**Supplementary Note: Stepwise Replacements in a Nanobody Directed at RuvA**

The most distinctive feature of this site is a glutamate in a target strand, an acidic side chain among mostly small and aliphatic neighbours. The target is the Holliday junction branch migration complex subunit RuvA from Candidatus Magasanikbacteria, a protein family that binds four-way DNA junctions. The binder is a nanobody (VHH) of 123 residues, and both chains are numbered sequentially. All structures and binding outcomes described here are computational estimates read from predicted interfaces; none has been measured.

Target sequence: MIAFLSGIIKEKEKQALTVIVGGIGYKIFVSNKLLEESKVGQAIEVYTHLQIREDAWELYGFSSRIDLDFFKLLLSVNGVGPKSALHIFNIGTTEEISRAIAEGDIAFLTKISGIGRKTAERMILDLKNKVGVLSGGGSMPARGAAADVVDALVQMGYSLADARSAVQKVGAQKDAGVLLKKTLAVLKT
Starting binder sequence: QVQLVESGGGLVQAGGSLRLSCAASGFTISTSYMGWYRQAPGKEREFVAAIDPSGSDTYYADSVKGRFTISRDNAKNTVYLQMNSLKPEDTAVYYCAVIERRRGGAVLTPAYWGQGTQVTVSS

Computed backbone of the complex, before any changes:
Amino acid sequence: MIAFLSGIIKEKEKQALTVIVGGIGYKIFVSNKLLEESKVGQAIEVYTHLQIREDAWELYGFSSRIDLDFFKLLLSVNGVGPKSALHIFNIGTTEEISRAIAEGDIAFLTKISGIGRKTAERMILDLKNKVGVLSGGGSMPARGAAADVVDALVQMGYSLADARSAVQKVGAQKDAGVLLKKTLAVLKT
Amino acid sequence: QVQLVESGGGLVQAGGSLRLSCAASGFTISTSYMGWYRQAPGKEREFVAAIDPSGSDTYYADSVKGRFTISRDNAKNTVYLQMNSLKPEDTAVYYCAVIERRRGGAVLTPAYWGQGTQVTVSS
């Protein structure tokens, strides 16, 4: 098991980095986001998953342990392979994707190459009760709670864009009432 | 507190050599990536060389590859830059840096800098 690598980027490919560690080049599949922020010659530290196939050993690399654990959770869904699970990180953060799963947002999940409607439905069914545990050890405020606050702000006369931006700035709160109060404070400044 | 002190700069004729030293204090460099950077007047600071914690892997900017050598002596808590075949274009202030992983990211970036040492190459 290779769980973590620290080294210097020797080469970039379409979906992978070659990272030199003690004279050994490891090819590590990474998200487009991590690939774009990486340059040859930079030092890098990644959490890794080793995928063993009949004809290959493949490493998948992530910037945090939380992202790696979420990747492994995605792999537990029938119809989600490691390349598809990695591509999920191209459409959003772990938090955003977890929120889409919890809210049943099929349209968001089907943006992923290789993820069809049936697979997205399976992701939601299998994972919706598990994603809060990964994202913070308690229930996340569901997108429904944030959406409820956004709706309330729009009814009060704020633009949809301002309401969404303010809710995003405040972040997760224990309930919608606390979220609304703090979001109003941000908007009135 | 981390301090990095560069030394060994000066005036040298084109084709000459200099050896820069970077002594670290308040911090043990043996577990850190280290780098050299330079800044010419009116230009942005640019990467020169990097070295991994053990000293086994080194990386160079194309403009200095084959002429400069980064090395480290972890027992002395010091990083070196041997500069050979110096050109007027190498004239800059040279900075030593500790390269660290930033919270939430995978790529390591310079976190602590020395005050720099001037290298001037006359034609």

The glutamate is the target's Glu45. In the starting model, binder Arg101 in CDR3 forms a salt bridge with it, while binder Ala106 and Leu108 pair through their backbones with the target's Glu45 and Ala43. Binder Val107 lies between them, against target Ser38, Gln42 and Ile44. Binder Tyr33 (CDR1), Asp57 and Tyr59 (both CDR2) reach the neighbouring strands and the glycine loop at target Gly22 and Gly23. Each step below is compared with the reference, meaning the best design so far.

Step 1. The replacement is Val107 to Ser, in CDR3. Val107 packs against the target's Ser38, Gln42 and Ile44. The change is predicted to be strongly deleterious, and the starting design remains the reference. The model no longer settles on a reliable binding arrangement, so no new contacts can be read. A likely reason is that serine is smaller and more polar than valine, and fills this partly aliphatic spot less well.

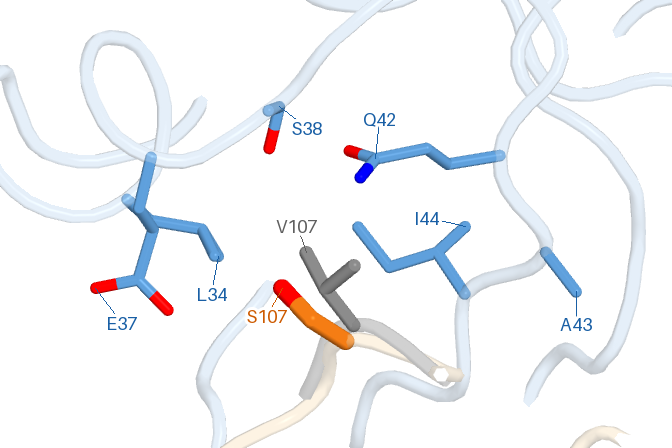
Val107 to Ser, with the variant laid onto the earlier design's pose; the old side chain is gray, the new one orange, and target residues Leu34, Glu37, Ser38, Gln42, Ala43 and Ile44 are blue. The close-ups each come from a single predicted structure, whose polar contacts are dashed; the description keeps to bonds found in a majority of the models.

Step 2. Two replacements are made together: Asp57 to Val in CDR2 and Val107 to Asn in CDR3. The Asp57 side chain hydrogen-bonds to the backbone of target Gly22; Val107 has the packing described in Step 1. The pair is expected to hurt binding badly, and the reference stands. Again the predicted placement is too uncertain to interpret. Loss of an acidic group at one position and of an aliphatic one at the other may both matter, but this step cannot apportion the effect.

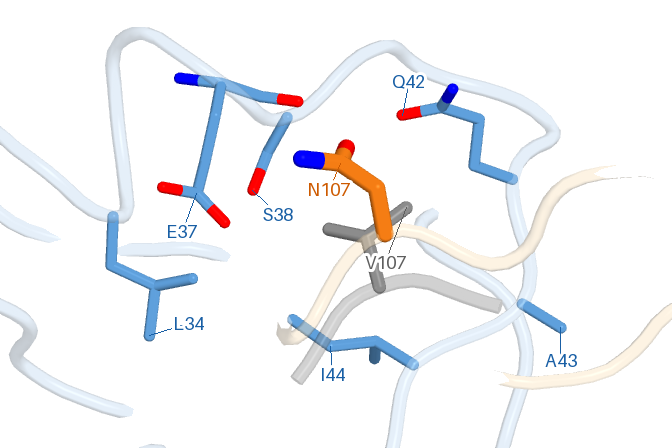
Val107 to Asn, with the variant laid onto the earlier design's pose, beside target residues Leu34, Glu37, Ser38, Gln42, Ala43 and Ile44.

Step 3. Arg101 to Val is the replacement, in CDR3. Arg101 packs on the target's Glu45, forms a salt bridge with it, and hydrogen-bonds to the backbone of target Ser63. A large deleterious effect is predicted, so the reference is unchanged. No dependable interface emerges from the model. Valine carries no charge, which probably leaves the acidic Glu45 without its basic partner.

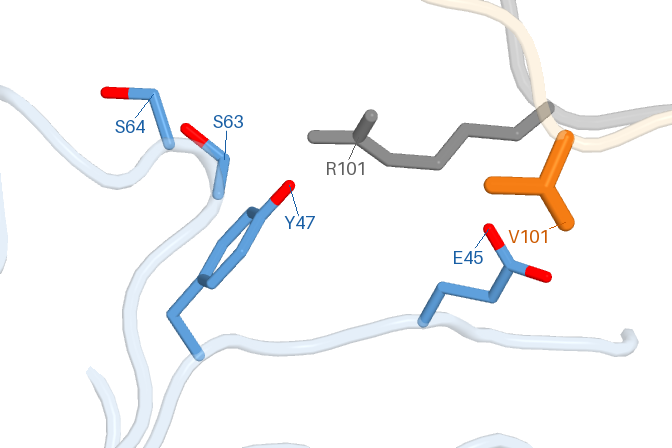
Arg101 to Val, with the variant laid onto the earlier design's pose, near target residues Glu45, Tyr47, Ser63 and Ser64.

Step 4. Val107 is replaced again, this time by Phe. The residue at stake is the one packed on target Ser38, Gln42 and Ile44. The replacement is predicted to be strongly deleterious and is not carried forward. Contacts cannot be assigned with confidence. Phenylalanine is nonpolar, like valine, but much larger, so size is the likelier problem here.

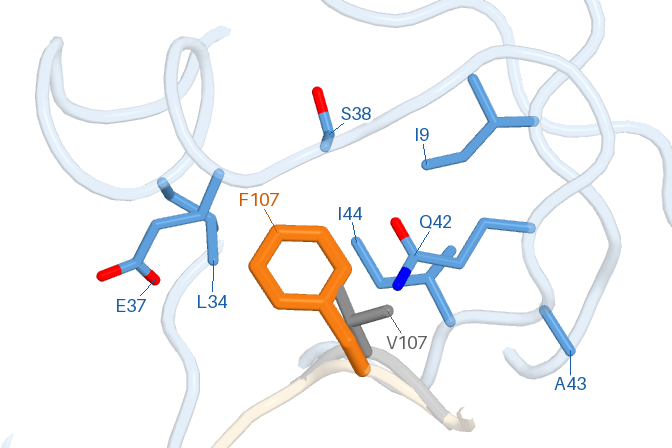
Val107 to Phe, with target residues Ile9, Leu34, Glu37, Ser38, Gln42, Ala43 and Ile44.

Step 5. Tyr33 to Phe in CDR1 is combined with Tyr59 to Lys in CDR2. Tyr33 hydrogen-bonds to target Ser6 and to the backbone of target Ser6 and Gly7, and packs on target Gly7, Ile8 and Ala43. Tyr59 packs on target Ile8 and Ile20. Together the changes are expected to hurt severely, and the reference stays as it was. The binding arrangement is lost from view in the prediction. A charged lysine facing two isoleucines is one plausible cause, though the pair alone does not separate the two positions.

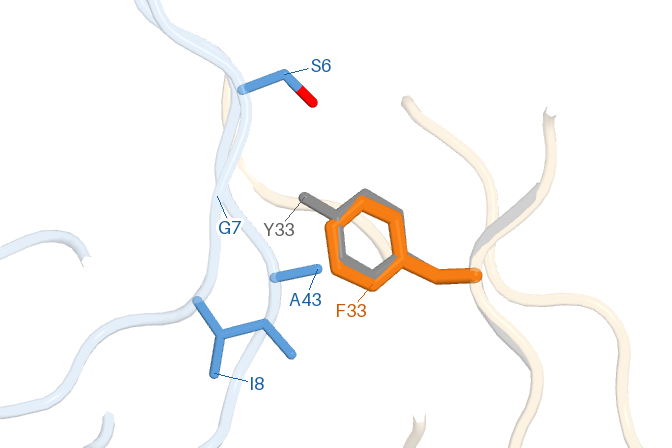
Tyr33 to Phe, with the variant laid onto the earlier design's pose, beside target residues Ser6, Gly7, Ile8 and Ala43.

Step 6. The replacement is Arg101 to Pro. Arg101 still supplies the salt bridge and packing to target Glu45 and the hydrogen bond to the backbone of Ser63. This too is predicted to be strongly deleterious; the reference does not change. The model offers no trustworthy contacts. As with valine, the positive charge opposite Glu45 is gone, which may be reason enough.

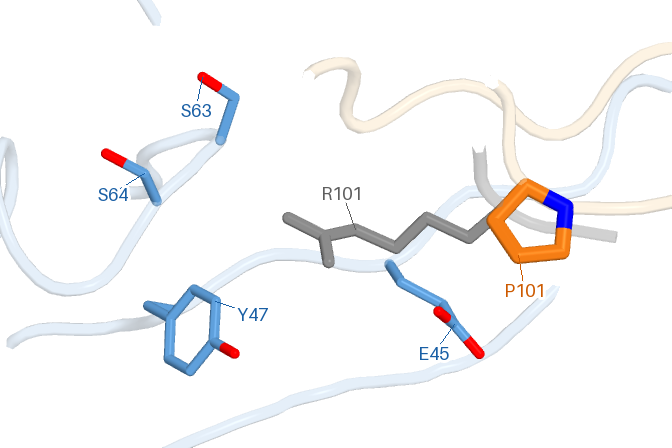
Arg101 to Pro, with target residues Glu45, Tyr47, Ser63 and Ser64.

Step 7. Two CDR2 replacements are made together: Ser56 to Tyr and Tyr59 to Val. Ser56 has no steady contact with the target, while Tyr59 packs on target Ile8 and Ile20. The pair is predicted to be beneficial, and the design carrying both becomes the reference. Tyr56 now packs on target Gly22 and Gly23, and Val59 on target Ile8, Ile9 and Lys10. Binder Phe47 gains packing on target Val40, and binder Ala50 on target Ile8 and Gly41. The added nonpolar contact probably contributes, but the credit belongs to the pair.

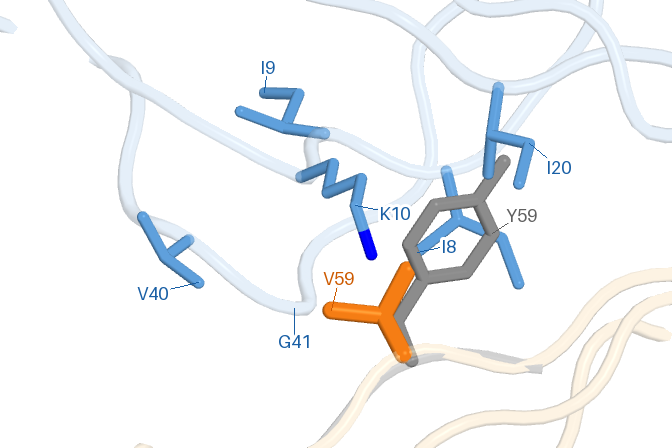
Tyr59 to Val, with the old binder laid onto the new pose, near target residues Ile8, Ile9, Lys10, Ile20, Val40 and Gly41.

Step 8. Val59 to Tyr, which restores the starting residue, is combined with Arg101 to Pro. In the reference, Val59 packs on target Ile8, Ile9 and Lys10, and Arg101 keeps its salt bridge with target Glu45. The combination is expected to hurt greatly, and the reference is retained. Once more the model gives no reliable placement. Loss of the arginine's charge could account for much of this, since proline at 101 fared similarly alone in the starting design; the effect of Tyr59 remains unresolved.

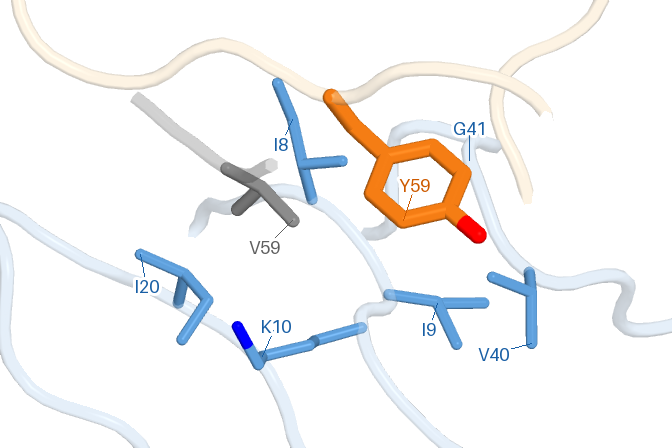
Val59 to Tyr, with target residues Ile8, Ile9, Lys10, Ile20, Val40 and Gly41.

Step 9. Leu108 to Tyr is the replacement, in CDR3. Leu108 pairs backbone to backbone with target Ala43 and packs on target Ala43, Ile44 and Glu45. A large beneficial effect is predicted, and Tyr108 enters the reference. The backbone pairing survives, as does packing on Ala43 and Glu45, and a hydrogen bond to Glu45 appears. Some contacts disappear: packing of residue 108 on Ile44, the Tyr33 hydrogen bond to the Gly7 backbone, and Val107 packing on Ser38. Tyrosine's polar hydroxyl, which leucine lacks, is the likely advantage beside an acidic residue.

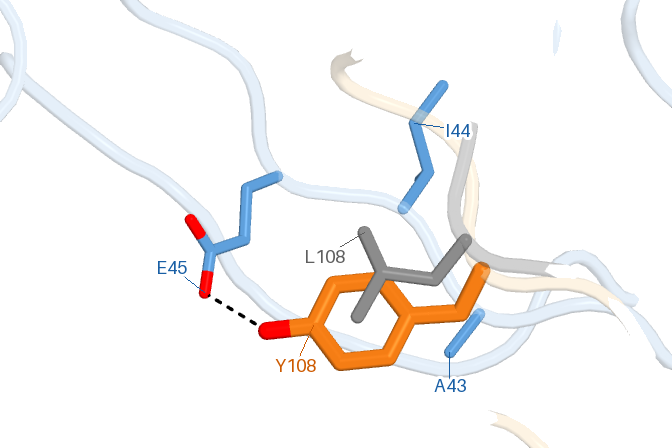
Leu108 to Tyr, with target residues Ala43, Ile44 and Glu45.

Step 10. Ile99 is replaced by Gln, also in CDR3. Ile99 makes only marginal contact with target Gly41, Gln42 and Ala43. The replacement is predicted to be beneficial and is carried forward. Gln99 hydrogen-bonds to the backbone of target Gly41 and Ala43 and packs on Gln42. Nearby, Arg101 regains packing on Glu45, while Tyr108 packs on Ile44 and gains a hydrogen bond from its own backbone to Gln42. A polar amide probably suits this strand's exposed backbone groups better than an aliphatic chain.

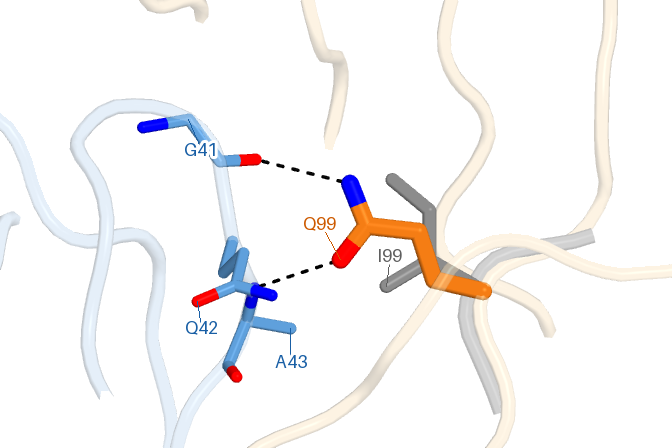
Ile99 to Gln, with target residues Gly41, Gln42 and Ala43.

Step 11. Tyr33 to Phe is now tried alone. In the current reference, Tyr33 hydrogen-bonds to target Ser6 and packs on target Gly7, Ile8 and Ala43. The outcome is predicted to be neutral, and the reference keeps Tyr33. Phe33 loses the hydrogen bond but retains all the packing, which suggests that the aromatic ring matters more than the hydroxyl. It also casts more suspicion on Lys59 in Step 5, although the background there was different.

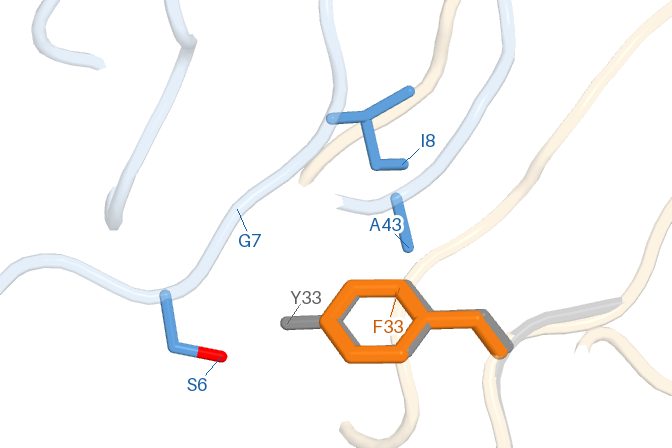
Tyr33 to Phe, with target residues Ser6, Gly7, Ile8 and Ala43.

Step 12. Val107 to Ile is the replacement. Val107 now packs on target Gln42 and Ile44. Little change is expected, and the reference retains valine. Ile107 touches Leu34 and Ser38 as well as Gln42 and Ile44, yet the extra contacts bring no predicted gain. Isoleucine is aliphatic and only slightly larger than valine, which may be why it is tolerated.

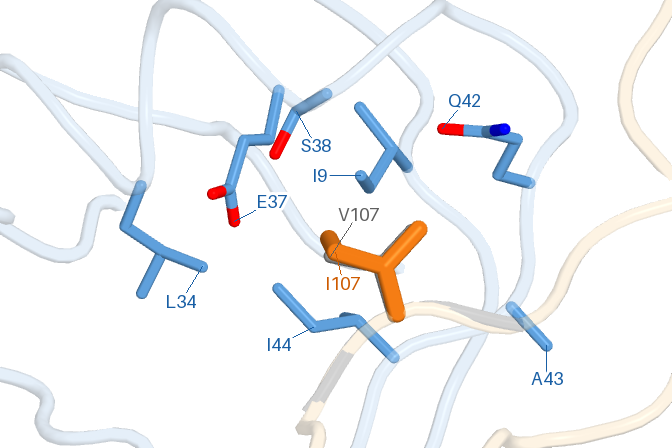
Val107 to Ile, with target residues Ile9, Leu34, Glu37, Ser38, Gln42, Ala43 and Ile44.

Step 13. Arg101 to Pro is combined with Tyr108 to Pro. Arg101 packs on and forms a salt bridge with target Glu45; Tyr108 hydrogen-bonds to Glu45, makes backbone hydrogen bonds to Gln42 and Ala43, and packs on Ala43, Ile44 and Glu45. The pair is predicted to be deleterious, and the reference holds. Pro101 packs on Ala43, Ile44 and Glu45, but Pro108 keeps only packing on Gln42. Ala106 loses its backbone pairing with Glu45 and its packing on Ser63, and Val107 its packing on Gln42. The lost polar and charged contacts are a reasonable explanation, shared between the two changes.

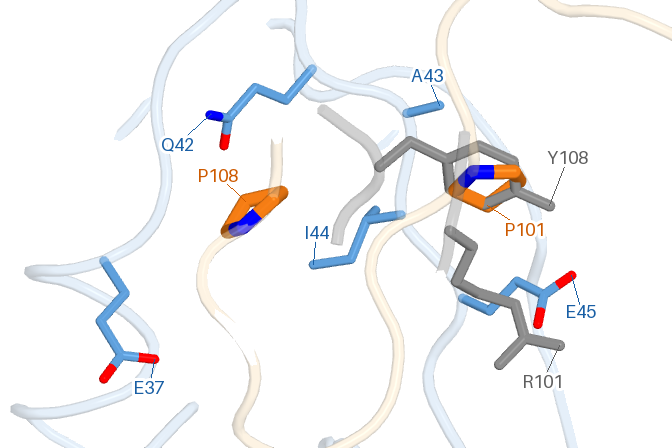
Tyr108 to Pro and Arg101 to Pro, with the old binder laid onto the new pose, near target residues Glu37, Gln42, Ala43, Ile44 and Glu45.

Step 14. Arg101 to Lys accompanies Arg103 to Ile. Arg101 has the packing and salt bridge to target Glu45, whereas Arg103 has no steady target contact. The combined effect is predicted to be neutral, and neither change is adopted. Lys101 still packs on Glu45, though the salt bridge is no longer seen; Ile103 remains without steady contact. Tyr108 loses its backbone hydrogen bond to Gln42 and its packing on Ile44. Lysine preserves the positive charge near Glu45, which may explain the tolerance.

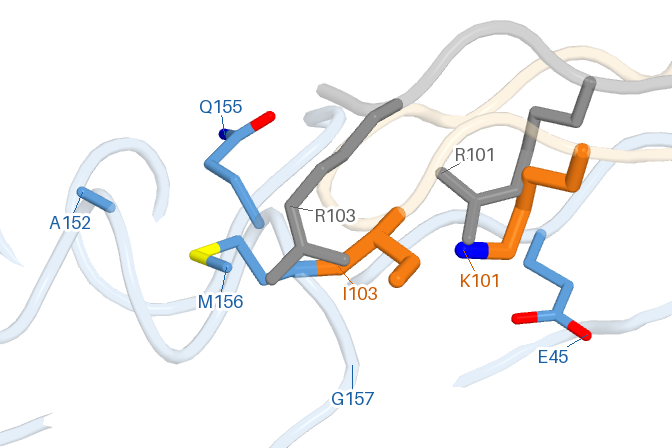
Arg103 to Ile and Arg101 to Lys, with target residues Glu45, Ala152, Gln155, Met156 and Gly157.

Step 15. The replacement is Tyr56 to Phe, in CDR2. Tyr56 packs on target Gly22 and Gly23. The prediction is neutral, so Tyr56 stays in the reference. Phe56 packs on Gly22 only. Keeping an aromatic ring seems sufficient here, with no clear need for the hydroxyl.

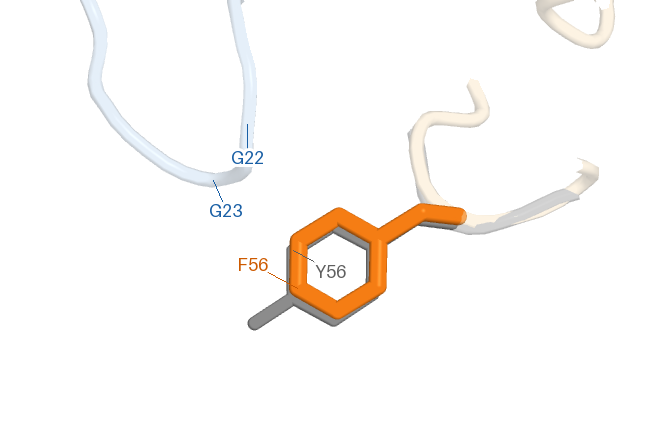
Tyr56 to Phe, with target residues Gly22 and Gly23.

Step 16. Tyr56 to Trp is paired with Asp57 to Lys. Tyr56 packs on target Gly22 and Gly23; Asp57 packs on target Ile20, Val21 and Gly22, and its side chain hydrogen-bonds to the backbone of Gly22 and Gly23. The pair is expected to hurt strongly, and the reference is kept. Trp56 has no steady target contact, and Lys57 only packs on Gly22. Val107 gains packing on Ser38, while Tyr108 loses its backbone hydrogen bond to Gln42 and its packing on Ile44. Reversing the charge at 57 is a plausible cause, but tryptophan's share is unclear from the pair.

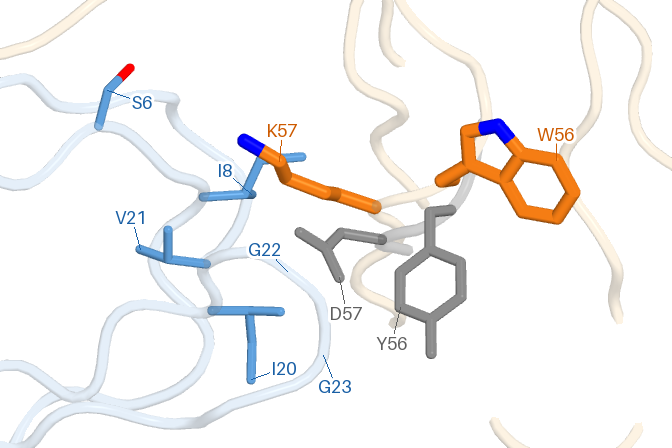
Asp57 to Lys and Tyr56 to Trp, with target residues Ser6, Ile8, Ile20, Val21, Gly22 and Gly23.

Step 17. Asp57 to Lys is made alone. The aspartate has the same glycine-backbone hydrogen bonds and packing as in Step 16. The replacement is predicted to be strongly deleterious by itself, and the reference is unchanged. Lys57 retains packing on target Gly22 but not the hydrogen bonds. Tyr56 loses its packing on Gly22, and the shifts at Val107 and Tyr108 recur. The swap from an acidic to a basic side chain is the likely root, and it could explain most of Step 16, leaving tryptophan at 56 unjudged.

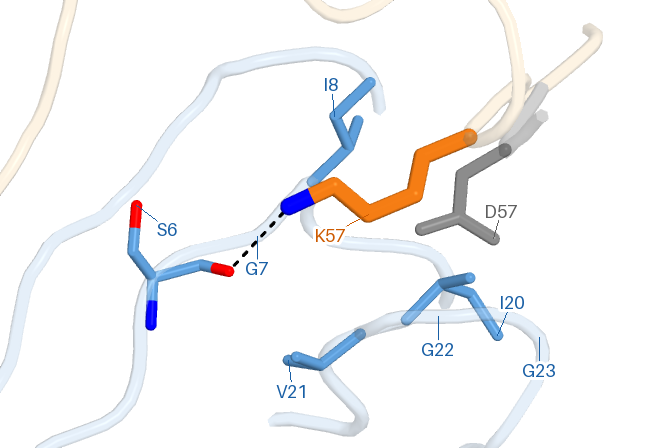
Asp57 to Lys, with target residues Ser6, Gly7, Ile8, Ile20, Val21, Gly22 and Gly23.

The best design overall is therefore the reference set in Step 10, which carries Tyr56, Val59, Gln99 and Tyr108. It is predicted to bind far better than the starting design, and its modelled interface is confident.

Final binder sequence: QVQLVESGGGLVQAGGSLRLSCAASGFTISTSYMGWYRQAPGKEREFVAAIDPSGYDTVYADSVKGRFTISRDNAKNTVYLQMNSLKPEDTAVYYCAVQERRRGGAVYTPAYWGQGTQVTVSS

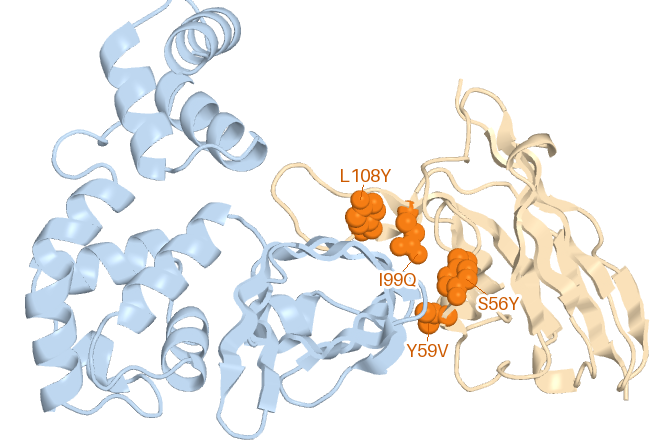
The whole final complex, with the target pale blue, the binder pale orange, and the side chains that differ from the start shown as orange spheres.

What this target wants from a binder, as far as the predictions favor anything, is a CDR3 that pairs with the strand around target Ala43 and Glu45, and a CDR2 that reaches the glycine loop. At 108, tyrosine is favored for its added hydrogen bond to Glu45 alongside the backbone pairing. At 101, a basic residue is preferred: valine and proline are each predicted to hurt, while lysine appears tolerable, though it was tried only together with a change at 103. Position 107 calls for valine or isoleucine; serine and phenylalanine are best avoided, and asparagine was seen only in a pair. Glutamine at 99 suits the backbone of target Gly41 and Ala43.

In CDR2, aspartate at 57 should be kept and lysine avoided; valine there was never tested alone. An aromatic residue at 56, tyrosine or phenylalanine, fits against the glycines, while valine at 59 is supported only as part of the pair that introduced Tyr56. Lysine at 59 is suspect but was not isolated. At 33 in CDR1, either tyrosine or phenylalanine serves. The broad lesson is to answer the acidic Glu45 with basic or hydrogen-bonding side chains, meet the glycine loop with an acidic group and an aromatic ring, and keep the residue between the backbone pairs aliphatic and moderate in size.